# Substitutions at the antibody interface with 30S ribosomal protein S5

The target is 30S ribosomal protein S5 from Paracoccus, possibly a single domain of it.

Target sequence: MTGIPDFTISKLTVIDGQPNTRGNRLLASFNLNMPITAVTGCVLIEKAEGIVAAYGPTGKTPGGHKASANITDPVLARAVTRRAAVIYGAFTGREMSDE

Starting antibody, heavy and light variable domains, each numbered sequentially from its first residue: VH: QVQLVQSGAEVRKPGASVKVSCKASGDTLTNVIISWVRQAPGQGLEWMGGIFPVYEATNYAQAFQGRVTITANESTSTAYMELSSLRSEDTAIYYCARFDVSLREFDYWGAGTLVTVSS VL: DIQMTQSPSTLSASIGDRVTITCRASEGISDNLAWYQQKPGKAPKLLIYKASTLHSGAPSRFSGSGSGTDFTLTISSLQPDDFATYYCQQRYSSPPTFGGGTKLEIK

Structure prediction before any mutation:
């Protein structure tokens, strides 16, 4: 892996939620661990077209404003998505696409 | 050869909890899922949930969500299933089974642990 | 959840018979079906996976066929060791679900 930090995924929990009004559904939650940071509350989302993507957590500040952690490097974002999808697929039997 | 050795039979009263262990011989928790399947007397097989220990990943059947907890200790190659708020209908043989991620099948099963729930 | 319906629930047969057991899924599962044999007091034993692939520990007289929703386990020439209960299981979607079983008895 050239150009991205080492990472691990832990505590992945299968959720298999219902699609929302846009057709997106929550497949799993998990933690993303890297040498310099750990991000709890990441999610694996299935979009309406069947494409999956991992996202960081979202929340609110005390003032009520949106807060989030974002995976801004697209190479890292894809690598995290693929690893989460492999773990999810091992439980559920589904083969997932990130394209 | 892989063997899954389960803890011995248990008797509990309604409302109690039980924790069953499943020890894999050798290095068998690497890249495998350990699942729990139960069978009530004279009945079929029911999947309860599983754990992927390397990732601490879990998946639970809806019927057991909130009552079952599946954990693993990778260093001792042991998985655990704890079932709480026991009822007489929970009387069953509880099997652990290894799911080989590459084969995508349950290739090794423990011999089962009888849990009896009675007054 | 995907429901798995086995038939018959009980089957009487003689040594040497050709035996067929069927399993129907409530929706398409492609070839994601396994067959297990279980004897009283024992854990299930894998016979067939991916609908038709014989597990290395299973006798060659066992075969599986089917795809989609309809699946068949066949024993070509029944032996004394084959009197047991047989279960199908889908692995297409979570939770993996089992059929109700077919008890194979001596006629």
């Amino acid at each position: 892996m050239t150009g991205i930090p080492d990472f691990t995924i832990s505590k992945l929990t299968v959720i298999d939620g219902q699609p929302n009004t846009r057709g997106n559904r929550l497949l799993a939650s998990f933690n993303l661990n890297m040498p310099i940071t750990a991000v709890t509350g990441c999610v694996l989302i299935e979009k309406a077209e069947g494409i999956v993507a991992a996202y960081g957590p979202t929340g609110k500040t005390p003032g009520g404003h949106k807060a989030s952690a974002n995976i801004t490097d697209p190479v890292l974002a894809r690598a995290v998505t693929r690893r989460a999808a492999v773990i999810y697929g091992a439980f559920t039997g589904r083969e997932m696409s990130d394209e | 050869q892989v063997q899954l050795v389960q803890s011995g039979a248990e008797v509990r009263k309604p409302g109690a909890s039980v924790k069953v262990s499943c020890k894999a011989s050798g290095d068998t928790l690497t890249n495998v899922i350990i699942s729990w399947v139960r069978q009530a007397p004279g009945q079929g097989l029911e999947w309860m949930g599983g754990i992927f220990p390397v990732y601490e990943a879990t998946n639970y059947a809806q019927a057991f969500q909130g009552r079952v907890t599946i954990t693993a200790n990778e260093s001792t190659s042991t998985a655990y299933m704890e079932l709480s708020s026991l009822r007489s209908e929970d009387t069953a043989i509880y099997y652990c089974a290894r799911f080989d991620v590459s084969l995508r099948e349950f290739d090794y099963w423990g011999a089962g642990t009888l849990v009896t729930v009675s007054s | 959840d995907i429901q798995m319906t086995q038939s018959p629930s009980t089957l009487s047969a003689s040594i040497g018979d050709r035996v067929t057991i069927t399993c129907r899924a409530s929706e398409g599962i492609s070839d994601n079906l396994a067959w297990y044999q279980q004897k009283p007091g024992k854990a299930p034993k894998l016979l067939i996976y991916k609908a038709s692939t014989l597990h290395s520990g299973a006798p060659s007289r066992f075969s599986g066929s089917g795809s989609g929703t309809d699946f068949t386990l066949t024993i070509s020439s029944l032996q004394p060791d084959d009197f047991a209960t047989y279960y199908c299981q889908q692995r297409y979607s979570s939770p993996p679900t089992f059929g109700g079983g077919t008890k194979l008895e001596i006629k």

Structures and outcomes here are all computed: the direction of each binding change is a prediction that no measurement has confirmed.

## Candidate 1: heavy Ile33 to Met, light Ser93 to Phe

Once the variant with heavy Ile33 to Met and light Ser93 to Phe is considered, binding is expected to decrease sharply relative to the reference, which is the starting antibody and stays so. In the reference, heavy Ile33 (CDR-H1) rests against the target's Ala90 and Phe91, while light Ser93 (CDR-L3) makes only slight contact with the target's Thr92. The new complex has no reliable modelled pose. Phe is much larger than Ser, so crowding at light 93 may contribute.

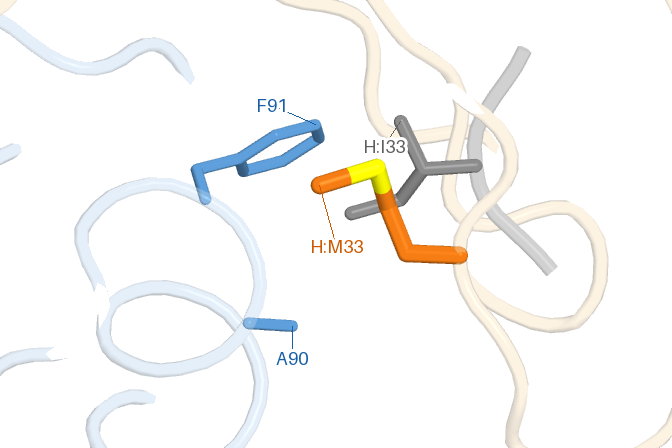
Heavy Ile33 to Met beside the target's Ala90 and Phe91, with the old side chain gray, the new one orange and target residues blue. Here and below, any dashes link polar atoms that lie close in one sampled model; the text counts only contacts that most of the models share.

## Candidate 2: heavy Tyr55 to Asp, heavy Ala57 to Pro, heavy Asn59 to Asp, light Ser94 to Tyr

For heavy Tyr55 to Asp, Ala57 to Pro and Asn59 to Asp with light Ser94 to Tyr, predicted binding to the target is much lower, and the reference is kept. Three substitutions fall in CDR-H2. There, the backbone of Tyr55 hydrogen-bonds with that of the target's Lys11 and its side chain touches the target's Ile87; Ala57 meets the target's Leu12 and Phe91; Asn59 meets its Val14 and Phe91. Light Ser94 (CDR-L3) contacts the target's Thr92. The model cannot place the variant dependably. Proline's rigidity may disturb CDR-H2, though nothing isolates it.

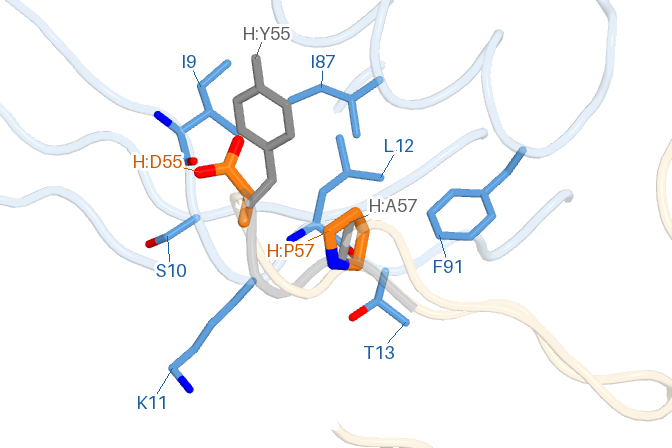
Heavy Tyr55 to Asp and Ala57 to Pro, laid onto the earlier design's pose, with the target's Ile9, Ser10, Lys11, Leu12, Thr13, Ile87 and Phe91.

## Candidate 3: heavy Ile33 to Leu, heavy Glu56 to Asn

The modelled complex between the target and the variant with heavy Ile33 to Leu and heavy Glu56 to Asn binds far less tightly than the reference, which remains in place. Leu33 keeps the target's Phe91 but loses Ala90. In CDR-H2, Glu56 sits against the target's Lys11, and Asn56 hardly reaches it. Elsewhere, heavy Thr58 loses its backbone hydrogen bonds with the target's Leu12 and Val14, and light Ser94 leaves Thr92; heavy Phe99 gains contact with Ala90. Asn is neutral, so it probably cannot replace Glu's charge attraction to lysine.

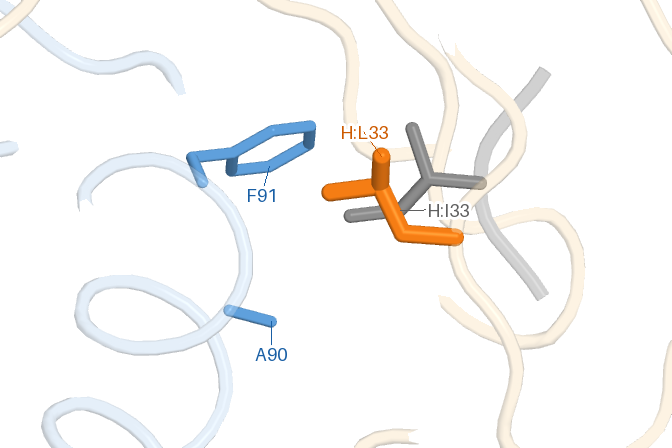
Heavy Ile33 to Leu beside the target's Ala90 and Phe91.

## Candidate 4: heavy Gly50 to Val, heavy Phe52 to Ile, heavy Tyr55 to Trp, light Tyr92 to Ser

Here is the computed call for heavy Gly50 to Val, Phe52 to Ile and Tyr55 to Trp with light Tyr92 to Ser: binding is steeply down, and the reference stands. Gly50, in CDR-H2, lightly touches the target's Phe91; Phe52 covers its Ala90 and Phe91; Tyr55 holds Lys11 through the backbone and meets Ile87. Light Tyr92 (CDR-L3) grazes Thr92 and Gly93. No trustworthy pose emerges to show what replaces these contacts. Any side chain at heavy 50 is bulkier than glycine's, which may be part of the problem.

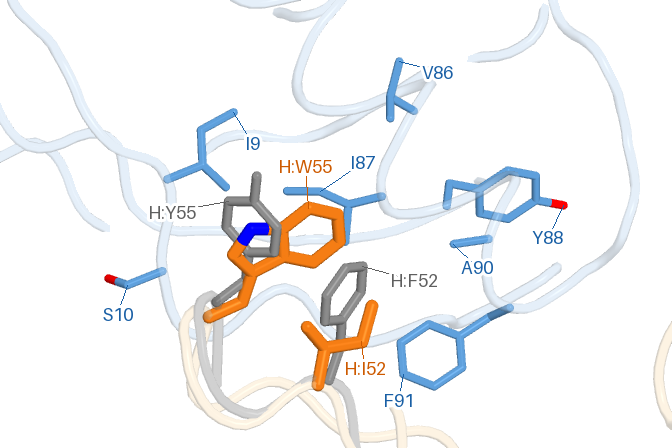
Heavy Tyr55 to Trp and Phe52 to Ile, laid onto the earlier design's pose, with the target's Ile9, Ser10, Val86, Ile87, Tyr88, Ala90 and Phe91.

## Candidate 5: heavy Phe52 to Met, heavy Asn59 to Ser

The binder bearing heavy Phe52 to Met and heavy Asn59 to Ser is predicted to outperform the reference, and it becomes the new reference. Met52 still lies against the target's Phe91 but gives up Ala90. Ser59 keeps both of Asn59's partners, Val14 and Phe91. Light Ser94 loses its firm contact with Thr92. The contacts shrink slightly, so they do not explain the gain, and the two substitutions cannot be separated.

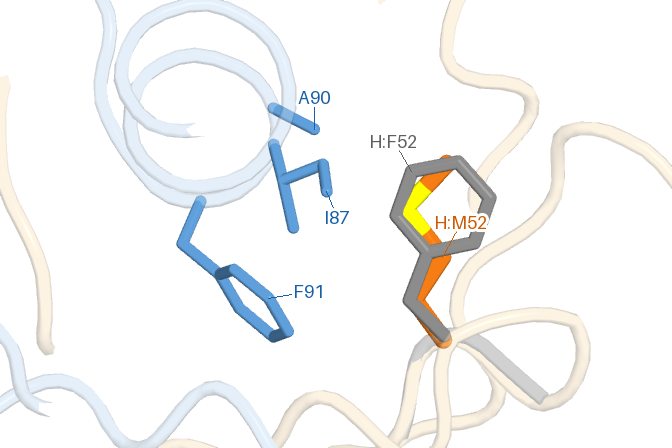
Heavy Phe52 to Met beside the target's Ile87, Ala90 and Phe91.

## Candidate 6: heavy Ile33 to Leu, heavy Val101 to Pro, light Arg91 to Lys, light Tyr92 to Lys

Once the variant with heavy Ile33 to Leu, heavy Val101 to Pro, light Arg91 to Lys and light Tyr92 to Lys is considered, binding is expected to fall sharply relative to the reference, which does not change. Heavy Ile33 meets the target's Ala90 and Phe91, and heavy Val101 (CDR-H3) meets Ala90. In CDR-L3, Arg91 lightly touches Thr92 and Gly93, and Tyr92 forms a backbone-to-backbone hydrogen bond with Gly93. The variant's own pose is too uncertain to read. Lysine at light 92 trades an aromatic ring for a charged chain, which may suit this spot poorly.

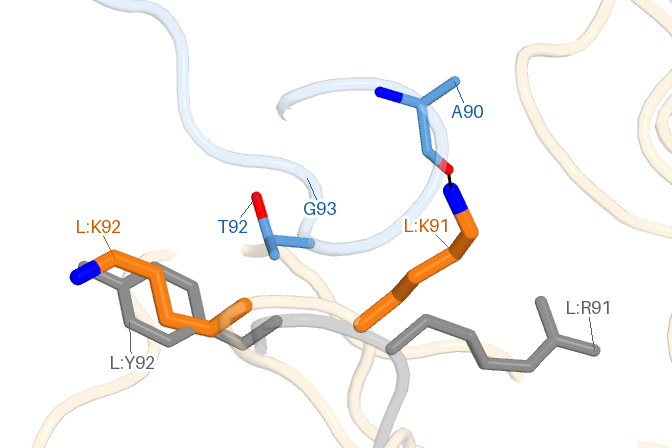
Light Arg91 to Lys and Tyr92 to Lys, with the target's Ala90, Thr92 and Gly93.

## Candidate 7: heavy Gly50 to Leu, heavy Ile51 to Thr, heavy Val101 to His, heavy Arg104 to Gln

For heavy Gly50 to Leu, Ile51 to Thr, Val101 to His and Arg104 to Gln, predicted binding is much lower, so the reference is retained. Gly50 and Ile51 (CDR-H2) both brush the target's Phe91, and Val101 rests on Ala90. The side chain of Arg104 (CDR-H3) hydrogen-bonds to the target's backbone at Gly89 and Thr92. The modelling gives no firm placement for the variant. Gln is shorter than Arg and uncharged, so it may not keep those bonds.

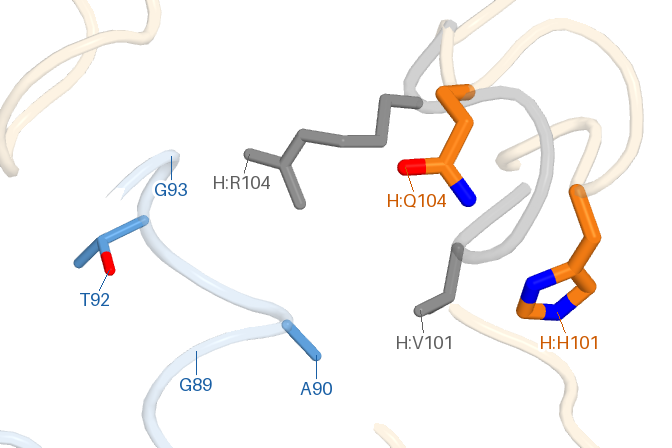
Heavy Arg104 to Gln and Val101 to His, laid onto the earlier design's pose, with the target's Gly89, Ala90, Thr92 and Gly93.

## Candidate 8: heavy Met52 to Phe, heavy Val101 to Thr, light Ser52 to Asp, light Thr53 to Lys

The modelled complex between the target and the variant with heavy Met52 to Phe, heavy Val101 to Thr, light Ser52 to Asp and light Thr53 to Lys binds less tightly than the reference, which holds its place. Phe52 regains the target's Ala90 alongside Phe91, and Thr101 still touches Ala90. Light 52 and 53 (CDR-L2) have no steady target contact before or after. Nothing in these contacts accounts for the loss.

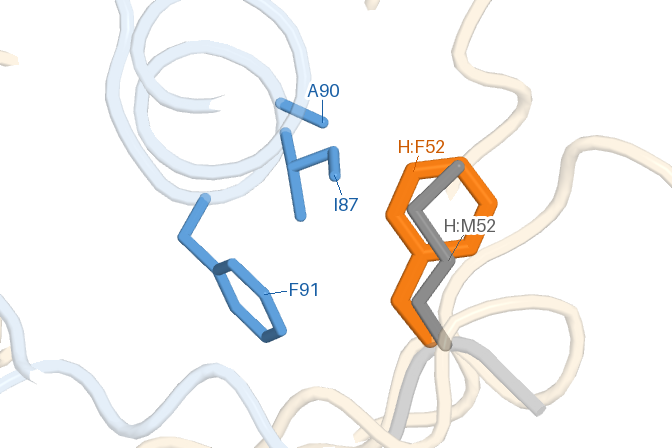
Heavy Met52 to Phe beside the target's Ile87, Ala90 and Phe91.

## Candidate 9: heavy Val101 to Thr, heavy Ser102 to Lys

Here is the computed call for heavy Val101 to Thr and heavy Ser102 to Lys: binding is about flat, and the reference is unchanged. Thr101 keeps Val101's contact with the target's Ala90. Position 102, also in CDR-H3, has no steady target contact with either residue. Thr and Val are similar in size, which may be why the exchange is tolerated.

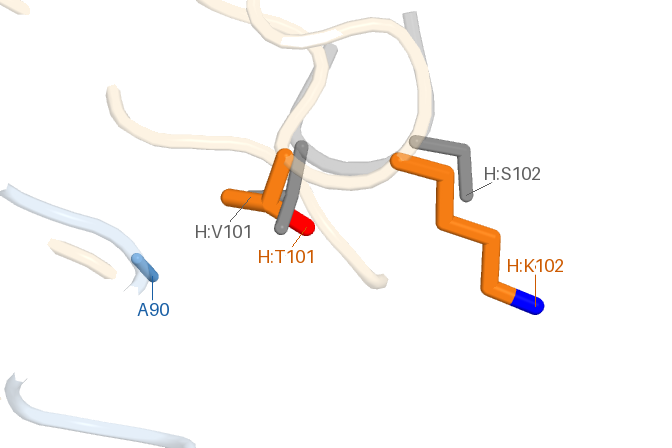
Heavy Val101 to Thr and Ser102 to Lys, with the target's Ala90.

## Candidate 10: heavy Gly50 to Val, heavy Met52 to Leu, heavy Tyr55 to Ile, heavy Thr58 to Trp

The binder bearing heavy Gly50 to Val, Met52 to Leu, Tyr55 to Ile and Thr58 to Trp is predicted to underperform the reference badly, and it is set aside. All four lie in CDR-H2. Gly50 and Met52 face the target's Phe91, Tyr55 reaches Lys11 and Ile87, and Thr58 pairs through its backbone with Leu12 and Val14. The variant's pose stays unresolved. Trp is far larger than Thr, so it may not fit beside that backbone pairing.

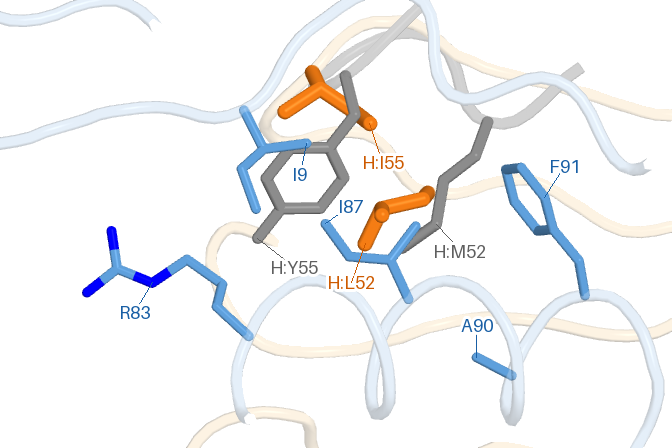
Heavy Tyr55 to Ile and Met52 to Leu, with the target's Ile9, Arg83, Ile87, Ala90 and Phe91.

## Candidate 11: heavy Tyr55 to Asn, heavy Thr58 to Val, heavy Val101 to Thr, light Ser94 to Gly

Once the variant with heavy Tyr55 to Asn, heavy Thr58 to Val, heavy Val101 to Thr and light Ser94 to Gly is considered, binding is expected to increase relative to the reference, and this variant takes over that role. Asn55 keeps the backbone hydrogen bond with the target's Lys11 but drops Ile87. Val58 preserves both backbone partners, Leu12 and Val14, and adds contact with Thr13. Thr101 stays on Ala90. Light Gly94 still grazes Phe91 and Thr92 but leaves Asp16. Val58's added contact may help, though the four changes are not separated.

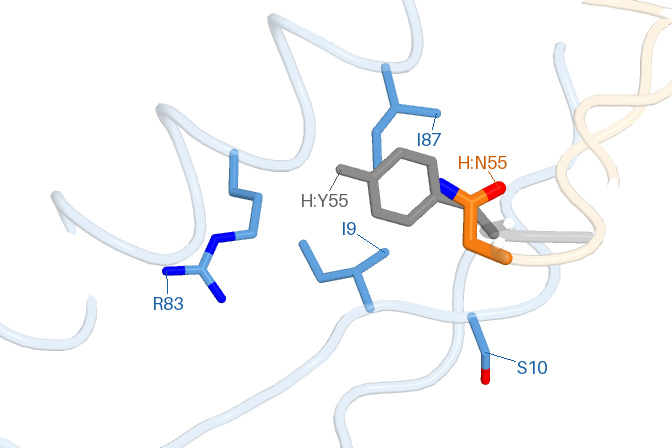
Heavy Tyr55 to Asn, with the target's Ile9, Ser10, Arg83 and Ile87.

## Candidate 12: heavy Phe99 to Arg, heavy Ser102 to Lys, light Ile29 to Val, light Arg91 to Asn

For heavy Phe99 to Arg and Ser102 to Lys with light Ile29 to Val and Arg91 to Asn, predicted binding is higher, and the variant becomes the reference. Phe99 (CDR-H3) only skims the target's Ala90, whereas Arg99's side chain hydrogen-bonds to that residue's backbone. Light Arg91 gives up a similar bond to the backbone of the target's Phe91, and Asn91 touches it only lightly. Heavy 102 and light 29 (CDR-L1) have no steady target contact. Arg99's new polar contact may contribute, but it arrives in company.

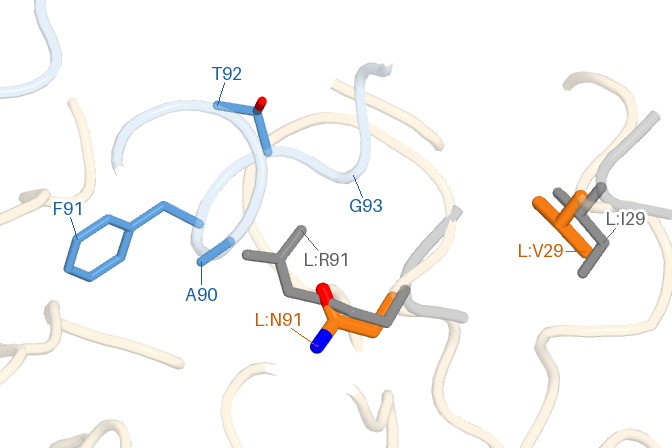
Light Arg91 to Asn and Ile29 to Val, with the target's Ala90, Phe91, Thr92 and Gly93.

## Candidate 13: light Tyr92 to Leu, light Gly94 to Leu

The modelled complex between the target and the variant with light Tyr92 to Leu and light Gly94 to Leu binds about as tightly as the reference, which is kept. Leu92 retains a faint contact with the target's Thr92 but leaves Gly93. Gly94's backbone hydrogen bond with Thr92 gives way to Leu94's side-chain contact with Phe91 and Thr92. Heavy Arg104 gains a side-chain hydrogen bond to the backbone of Gly93. These gains and losses may roughly cancel.

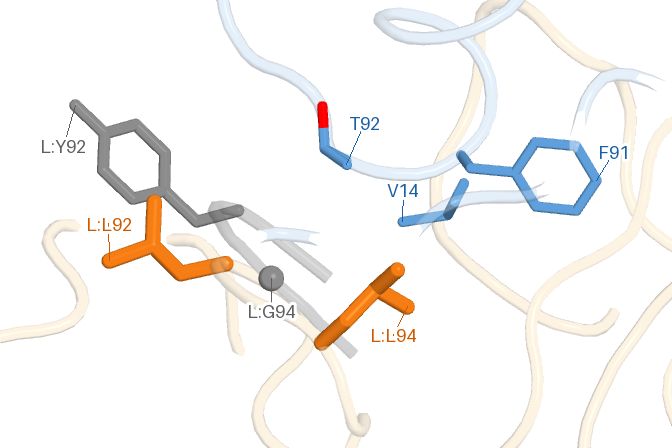
Light Gly94 to Leu and Tyr92 to Leu, with the target's Val14, Phe91 and Thr92.

## Candidate 14: heavy Met52 to Phe, heavy Ser59 to Asn

Here is the computed call for heavy Met52 to Phe and heavy Ser59 to Asn: binding is down by a wide margin, and the reference stays. The pair restores the starting residues at both positions. Met52 now lies against the target's Ile87 and Phe91, and Ser59 against Val14 and Phe91. The variant has no dependable pose. Both incoming side chains are bulkier, which may matter, but their shares cannot be told apart.

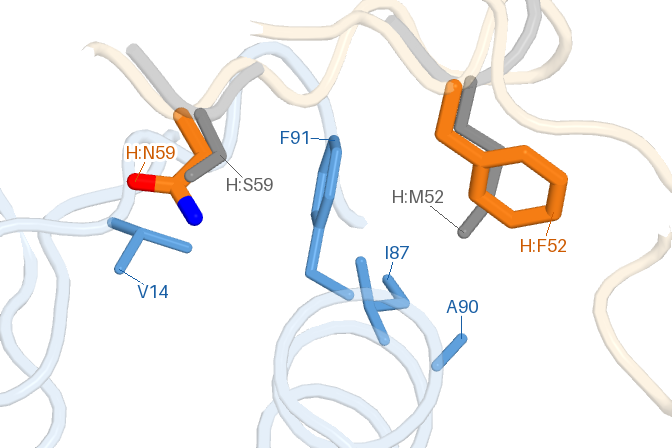
Heavy Met52 to Phe and Ser59 to Asn, with the target's Val14, Ile87, Ala90 and Phe91.

## Candidate 15: heavy Ile51 to Trp, heavy Asn55 to Trp, heavy Ala57 to Ile, heavy Val58 to Tyr

The binder bearing heavy Ile51 to Trp, Asn55 to Trp, Ala57 to Ile and Val58 to Tyr is predicted to underperform the reference by a large margin, so nothing carries forward. Ile51 grazes the target's Phe91, Asn55 pairs with Lys11 through the backbone, Ala57 fits against Leu12 and Phe91, and Val58 binds the backbone of Leu12 and Val14 while touching Thr13. The model is unsure where the variant sits. All four substitutions add bulk to CDR-H2, a likely source of crowding.

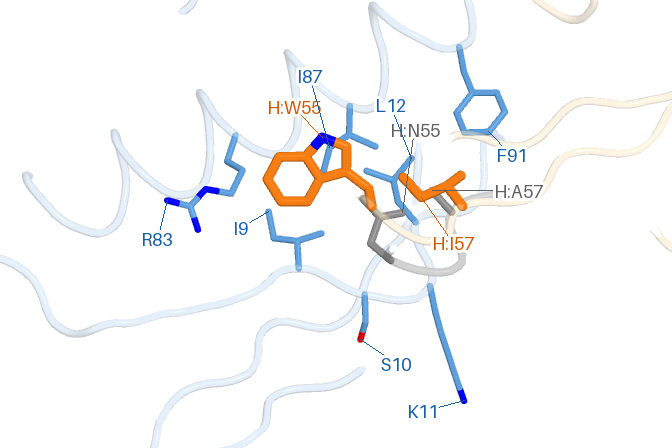
Heavy Ala57 to Ile and Asn55 to Trp, with the target's Ile9, Ser10, Lys11, Leu12, Arg83, Ile87 and Phe91.

## Candidate 16: heavy Asn55 to Tyr, heavy Glu56 to Thr, heavy Ser59 to Asn, heavy Arg99 to Phe

Once the variant with heavy Asn55 to Tyr, Glu56 to Thr, Ser59 to Asn and Arg99 to Phe is considered, binding is expected to drop sharply relative to the reference, which remains. Tyr55 keeps its backbone bond with the target's Lys11 and regains Ile87. Thr56 still touches Lys11, and Asn59 keeps Val14 and Phe91. Phe99 loses Arg99's hydrogen bond and barely meets Ala90. Met52 moves from Ile87 to Ala90, Thr101 gains Ala90, and Arg104's side chain gains a bond to Gly89's backbone, while light Gly94 loses its bond with Thr92. Thr lacks Glu's charge opposite Lys11, which may weaken that contact.

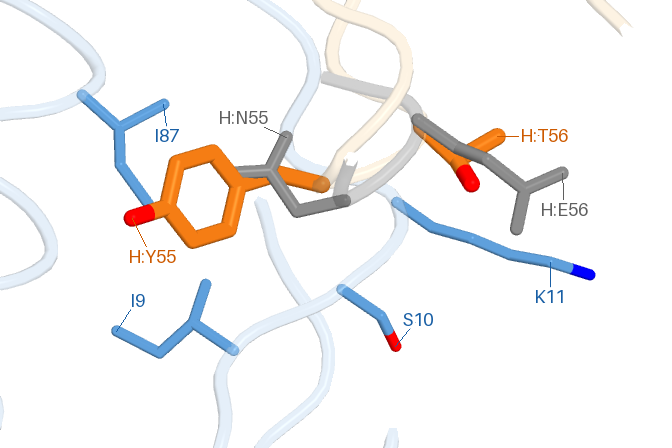
Heavy Asn55 to Tyr and Glu56 to Thr, with the target's Ile9, Ser10, Lys11 and Ile87.

## Candidate 17: heavy Met52 to Phe, heavy Val58 to Thr, heavy Ser59 to Asn, heavy Arg99 to Tyr

For heavy Met52 to Phe, Val58 to Thr, Ser59 to Asn and Arg99 to Tyr, predicted binding is much lower, and the reference is not replaced. At stake are Met52's contacts with the target's Ile87 and Phe91, Val58's with Leu12, Thr13 and Val14, Ser59's with Val14 and Phe91, and Arg99's hydrogen bond to Ala90's backbone. With no settled pose, their fate is unknown. Tyr is uncharged and shorter than Arg, so it may not replace that last bond.

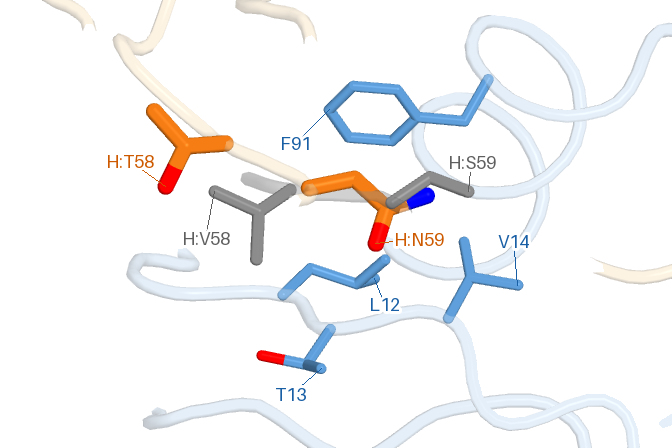
Heavy Val58 to Thr and Ser59 to Asn, with the target's Leu12, Thr13, Val14 and Phe91.

## The final design

The overall best is the variant introduced with heavy Arg99 and Lys102 and light Val29 and Asn91, which also carries heavy Met52, Asn55, Val58, Ser59 and Thr101 and light Gly94. It is predicted to bind far better than the starting antibody, with a confident modelled interface.

Final antibody, heavy and light variable domains: VH: QVQLVQSGAEVRKPGASVKVSCKASGDTLTNVIISWVRQAPGQGLEWMGGIMPVNEAVSYAQAFQGRVTITANESTSTAYMELSSLRSEDTAIYYCARRDTKLREFDYWGAGTLVTVSS VL: DIQMTQSPSTLSASIGDRVTITCRASEGVSDNLAWYQQKPGKAPKLLIYKASTLHSGAPSRFSGSGSGTDFTLTISSLQPDDFATYYCQQNYSGPPTFGGGTKLEIK

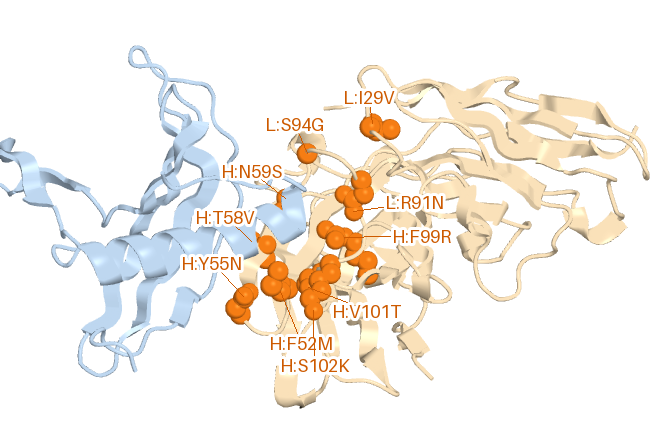
The whole final complex, target pale blue and binder pale orange, with side chains that differ from the start as orange spheres.

## What this target wants from a binder

The predictions favor a heavy chain that carries most of the interface. CDR-H2 lines up with the target's Lys11 to Val14 through backbone hydrogen bonds at heavy 55 and 58, while heavy 33, 52, 57 and 59 gather around the target's Phe91.

At heavy 33, Ile is the safest choice, since Met and Leu appear only in much weaker candidates. At heavy 52, flexible, nonpolar Met is favored: Phe, Ile and Leu each accompany a loss when they replace the residue there. Asn at 55, Val at 58 and Ser at 59 all belong to the best design, and compact residues also suit 50 and 57, where every larger replacement coincides with a large loss. Glu at 56 suits the target's positive Lys11.

In CDR-H3, Arg at 99 offers a polar reach to Ala90's backbone, and Thr at 101 appears as acceptable as Val. On the light chain, Gly or Leu at 94 looks workable, with Leu tested only alongside Leu92.

What to avoid, on these predictions, is large aromatic residues at heavy 58, proline at heavy 57 or 101, and loss of the charge at heavy 56. Most of these lessons come from substitutions made together, so each is a lead to test singly, not a settled rule.